Interviewer: What is the starting design, and how does it sit on its target, a ComEA family DNA-binding protein from Echinimonas agarilytica?

Target: MSQPTIAAEPAPSETSVITNKVNINMANAEVIADLLYGIGLKKAEAIVNYRDAHGDFTSIDQLTEVKGVGSALVERNRNFIEI

Starting binder: SSPEEELDYRDRLQEAAEETGLRYLREAMRAIVDLSRLSDRQVRRIAARVLARVARDDPELRRYIRRQSRASILDFVRGAVLRVIAYLIAEAAQ

Folding the sequences together gives this model.
């Protein structure tokens, strides 16, 4: 069957733009690696290790303090991360 | 192996994948805003993780898994993961 072209038009609730956000302070390394983009398990472990050593992230931009996590990677994932 | 043995391994794999998926997803729910919004890509990555854990923890299932095509076995485990996702969504609605 062809892809349905009829959009369900329901009025988007505020939640229609909320999709697969991951709480970066609660997620373990496997969840970070599996659900975010361009982050392998080693980099996800680095994120968790940073958090364990320095305390919870207080902003998404703070992720750039993790070795191997640059601003381009953070921007790619910004819409899928919550603090 | 015989058709009966293949069905038995498939049943065992499904049970192991569902149990492993349930443990993964219950822990992940502490960090995921909405299970119903997982993308196909995300579900496939979870299925790959579940498959890897099952194969790590059960040498007999590992041998069975290695005899299968990667795409076929991953799709089978993806089905199990989707069932667990549906179960957890229904449970949360209680």

Designer: All structures and binding effects here are computed, not measured. The 94-residue minibinder pairs backbones with the target, its A31 with N23 and its V33 with K21. Binder I32, L38, Q42 and I46 surround target L35, while second-helix arginines meet the target's acidic E30 and D34.

Interviewer: What about changing binder I to G at position 32 and D to A at position 40?

Designer: Loop residue I32 touches target L35; D40 has no lasting contact. The candidate ranks better and becomes the incumbent. G32 grazes target N20 and K21, binder V33 gains target L35, and binder Y24 settles against target V31 and D34. Glycine may let the loop adjust, though neither mutation is isolated.

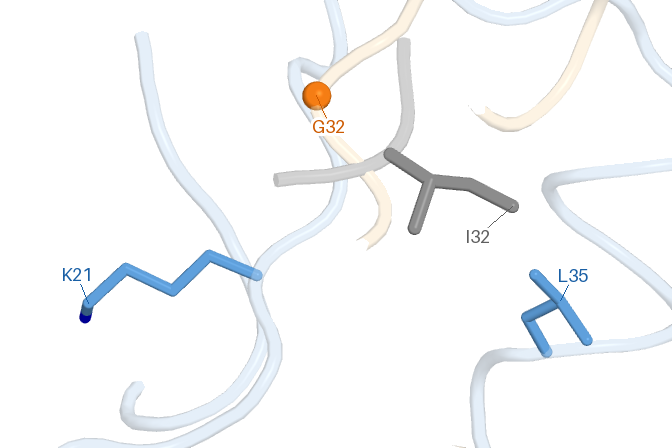
I to G at position 32 near target K21 and L35, with old side chain gray, new orange and target blue. Only one of the repeated predictions is pictured each time, with dashes for its possible hydrogen bonds; a bond that most other predictions lack is treated as absent in the text.

Interviewer: E to D at position 27, R to E at 37, and D to E at 75?

Designer: First-helix E27 grazes target N28, loop R37 contacts target I18 and N20, and D75 has no steady partner. The modelled interaction gets stronger, so all three stay. D27 hydrogen-bonds to target N28, while E37 keeps only N20. The shorter aspartate may place its carboxylate better, but credit is shared.

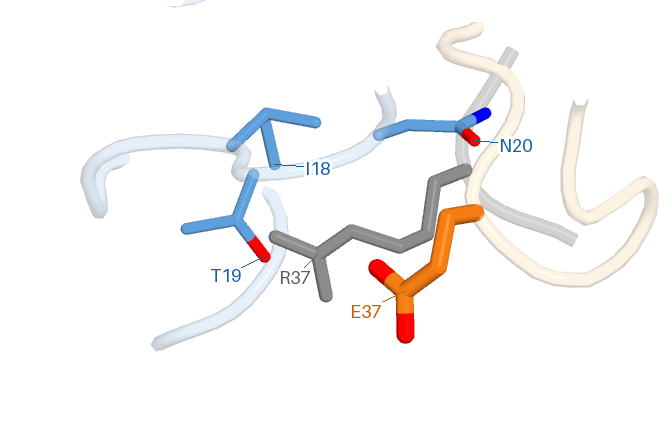
R to E at position 37, with target I18, T19 and N20.

Interviewer: D to E at position 34, R to K at 45, and R to N at 49?

Designer: Binder D34's backbone hydrogen-bonds to target N20. R45 bonds to the backbone of target A33 and D34, and R49 salt-bridges that aspartate. The candidate ranks far worse, with no reliable pose. Losing both arginines' multiple hydrogen-bond donors may be responsible.

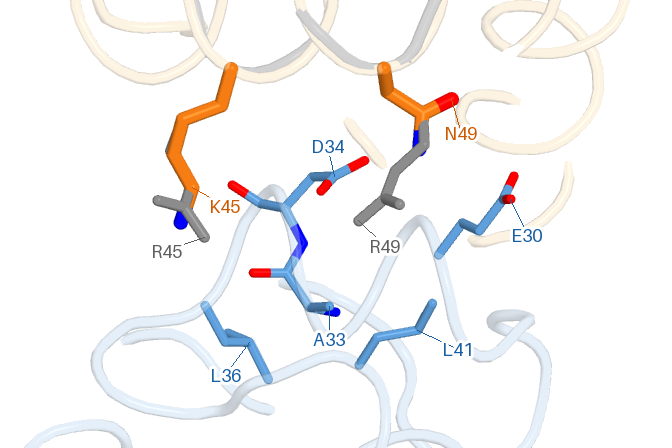
R to K at position 45 and R to N at 49, overlaid on the earlier pose near target E30, A33 and D34.

Interviewer: A to E at position 31 and R to I at 49?

Designer: First-helix A31 lies against target M26 and A27, and R49 against target E30 and D34. This is predicted to destabilize the complex severely, leaving placement uncertain. Crowding and a lost salt bridge are both plausible.

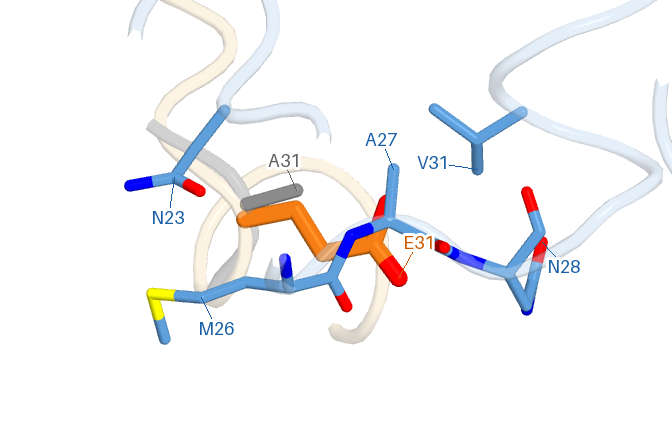
A to E at position 31, overlaid on the earlier pose near target N23, M26 and A27.

Interviewer: A to R at position 48 and R to E at 53?

Designer: In the second helix, A48 lacks steady contacts and R53 salt-bridges target E30. The candidate is predicted to bind much more weakly. E53 sits near target E30, suggesting repulsion that a new bridge from binder R23 cannot offset.

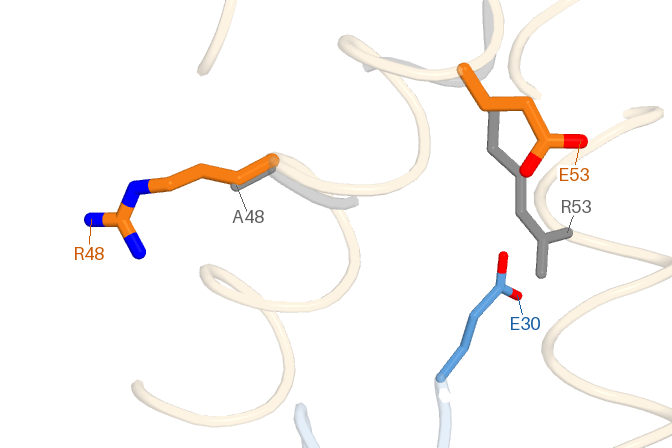
R to E at position 53 and A to R at 48, with target E30.

Interviewer: A to M at position 31 and D to E at 34?

Designer: These use their backbones to bond with target N23 and N20, respectively. The pair is predicted to be strongly deleterious, and no dependable pose emerges. Methionine may be too large where the backbones meet.

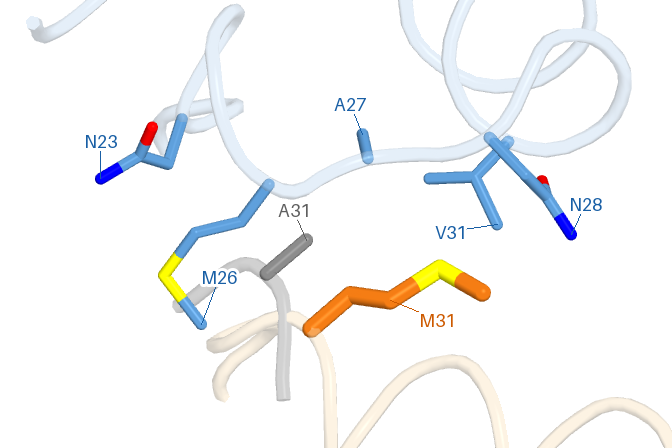
A to M at position 31, with target N23, M26 and A27.

Interviewer: G to F at position 32, E to D at 37, and I to L at 46?

Designer: G32 and E37 adjoin target N20; I46 touches target L35. The modelled interaction gets much weaker. Without a trustworthy pose, contacts cannot identify the cause.

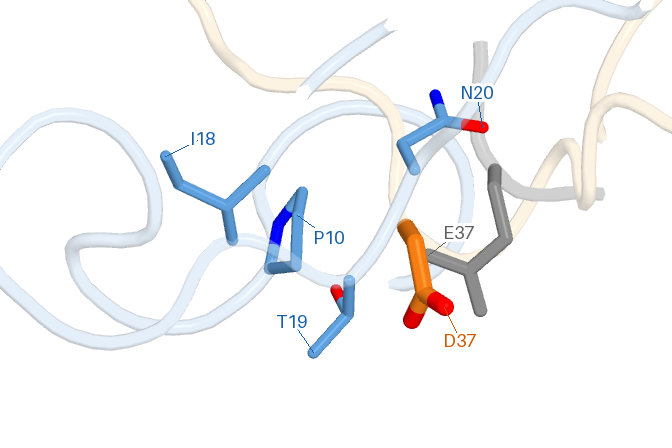
E to D at position 37, with target I18, T19 and N20.

Interviewer: R to L at position 30 and R to K at 49?

Designer: First-helix R30 brushes target M26; R49 pairs with target D34. This ranks far worse, with placement unresolved. Lysine keeps the charge, so arginine's shape may matter at 49, unless position 30 is responsible.

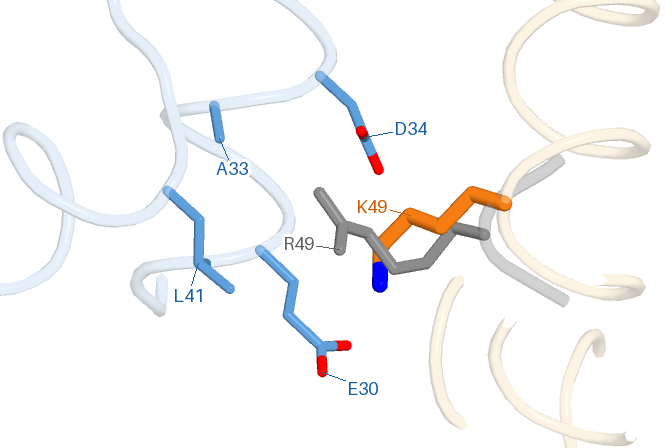
R to K at position 49, with target E30 and D34.

Interviewer: M to L at position 29, R to A at 30, and R to I at 49?

Designer: M29 has no steady partner, R30 skims target M26, and R49 bridges to target D34. The set is predicted to destabilize the complex greatly and yields no convincing pose. Isoleucine probably suits that acidic patch poorly.

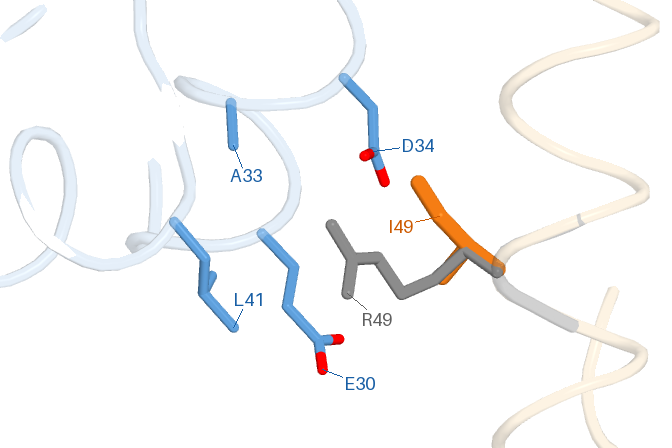
R to I at position 49, overlaid on the earlier pose near target E30 and D34.

Interviewer: Y to L at position 24 and R to A at 30?

Designer: First-helix Y24 covers target E30, V31 and D34, hydrogen-bonding to the last; R30 brushes target M26. The candidate is predicted to bind far more weakly. L24 hardly reaches those partners, and despite some new contacts elsewhere, binder L38 and I46 lose target L35. Tyrosine may brace the wider interface.

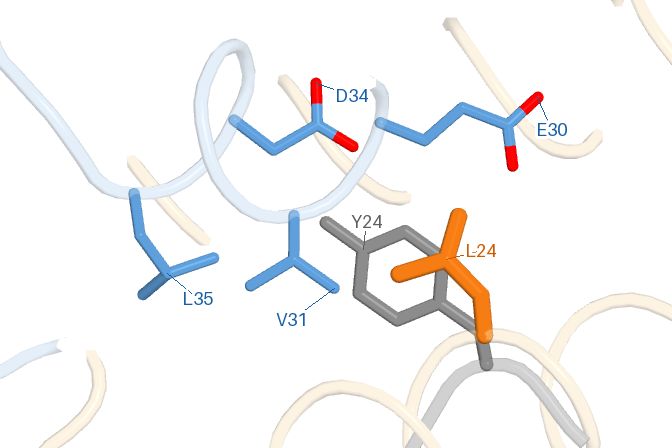
Y to L at position 24, with target E30, V31 and D34.

Interviewer: E to T at position 37 and R to Q at 45?

Designer: E37 rests on target N20; R45 holds the backbone of target A33 and D34. This ranks much worse. The pose shifts, both replacements make only glancing contact, and binder D34 loses its bond to target N20. Glutamine may lack the necessary reach and charge.

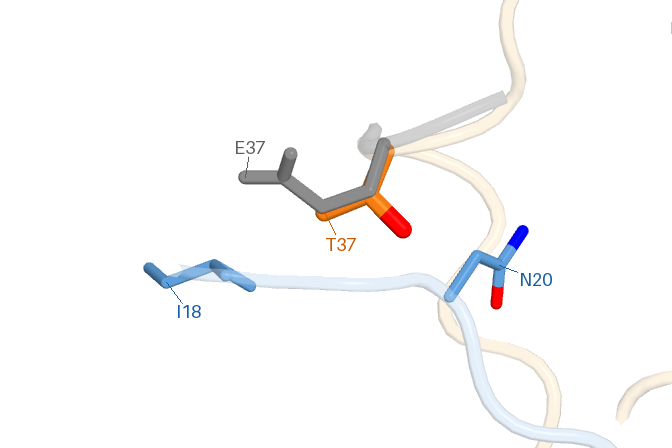
E to T at position 37, with target I18 and N20.

Interviewer: Y to F at position 24, L to I at 38, and R to M at 41?

Designer: Y24 bonds to target D34, L38 touches target L35, and R41 grazes target Y37. The combination is predicted to be highly deleterious, with no settled pose. Losing tyrosine's hydroxyl is one possible cause.

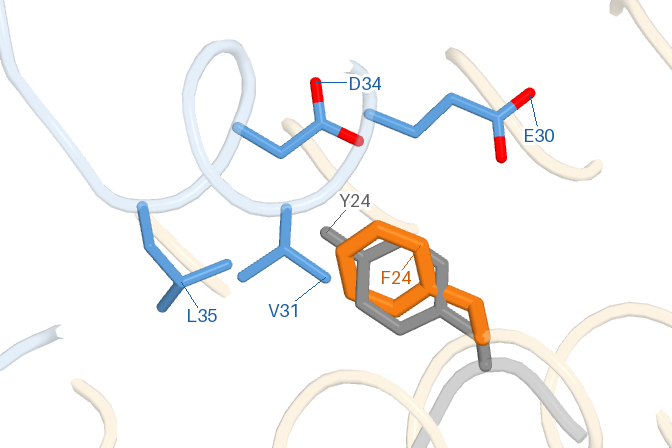
Y to F at position 24, with target E30, V31 and D34.

Interviewer: E to Q at position 19 and T to H at 20?

Designer: Neither first-helix residue steadily touches the target. The pair is predicted to be beneficial and joins the incumbent. Neither replacement makes lasting contact either, so contacts don't explain the gain.

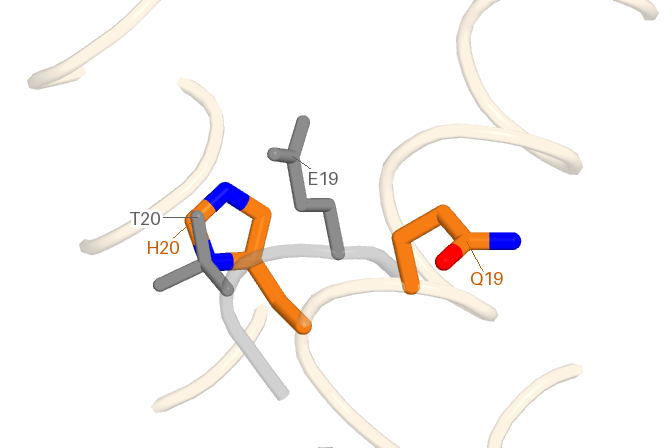
E to Q at position 19 and T to H at 20, with no target residue close enough to draw.

Interviewer: E to N at position 37 and L to N at 38?

Designer: These loop residues touch target N20 and L35, respectively. The modelled interaction gets far weaker, and the pose is uncertain. Polar asparagine is probably a poor partner for the target's leucine.

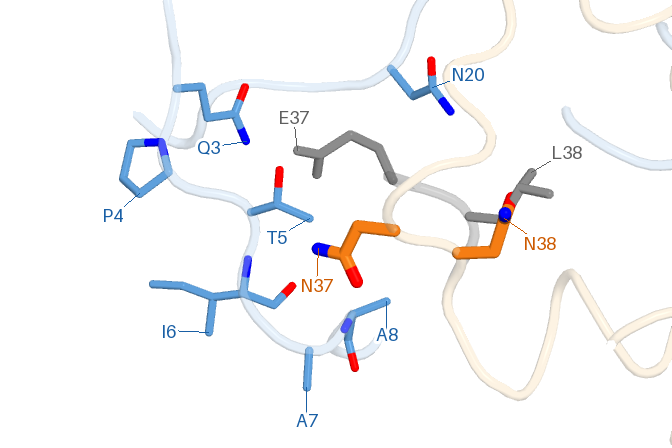
E to N at position 37 and L to N at 38, overlaid on the earlier pose with target Q3 through A8 and N20.

Interviewer: R to Q at position 30, G to F at 32, and E to V at 37?

Designer: R30 skims target M26, G32 skims target N20 and K21, and E37 contacts N20. The candidate ranks worse. Q30 and V37 keep those contacts, while F32 leans on target N23. Lost loop flexibility may contribute, but the contacts offer no clear cause.

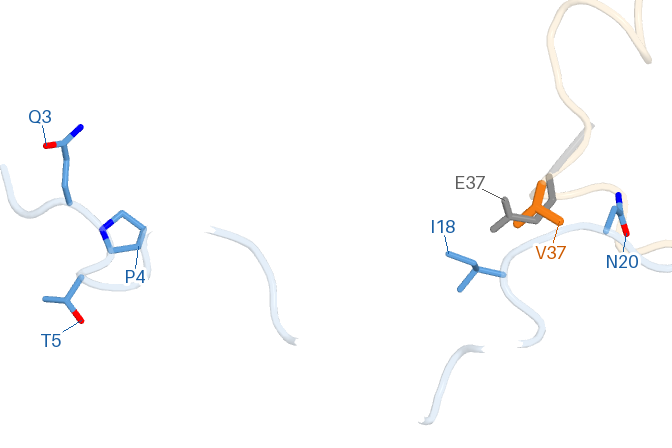
E to V at position 37, with target I18 and N20.

Interviewer: A to F at position 31 and D to T at 34?

Designer: A31 pairs with target N23, and binder D34 with target N20. This is predicted to bind much more weakly, without a credible pose. Bulk at 31 may again obstruct backbone pairing, although it never changes alone.

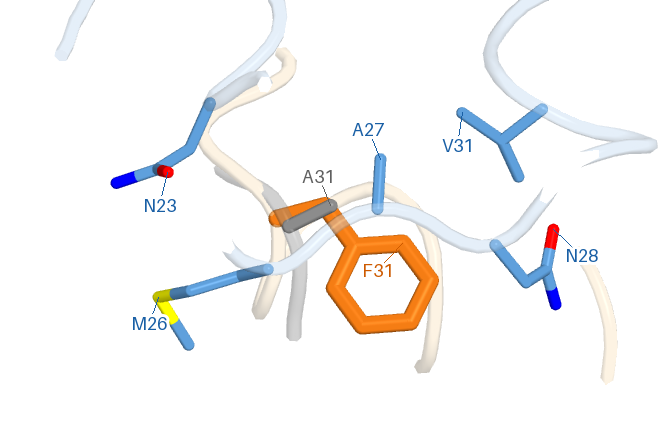
A to F at position 31, with target N23, M26 and A27.

Interviewer: Which design is best overall?

Designer: The incumbent carrying Q19, H20, D27, G32, E37, A40 and E75 ranks far better than the start, with a confidently predicted interface.

Final binder: SSPEEELDYRDRLQEAAEQHGLRYLRDAMRAGVDLSELSARQVRRIAARVLARVARDDPELRRYIRRQSRASILEFVRGAVLRVIAYLIAEAAQ

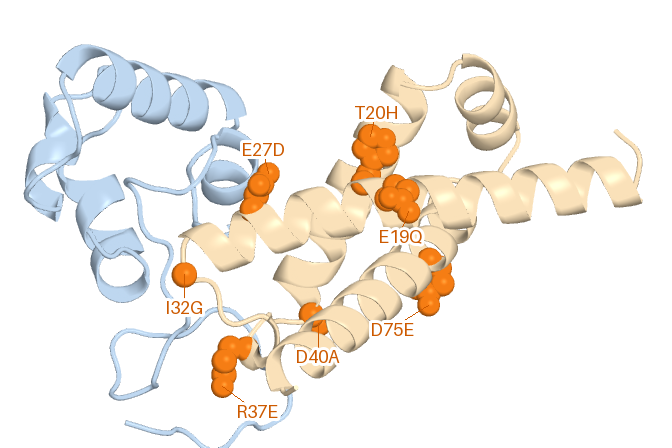
The final complex, target pale blue and binder pale orange, with side chains that differ from the start as orange spheres.

Interviewer: What does this target want from a binder?

Designer: Mutations come in groups here, so individual preferences are inferred. The predictions favor arginines at binder positions 45, 49 and 53 and tyrosine at 24, facing target E30 and D34. They favor hydrophobic V33, L38 and I46, with hydrogen-bonding Q42, around target L35. They also favor small residues at 31 and 32, aspartate at 27 for target N28, and binder D34 and E37 beside target N20. They disfavor bulk at 31, polarity at 38, negative charge at 53, and replacing those arginines, even with lysine.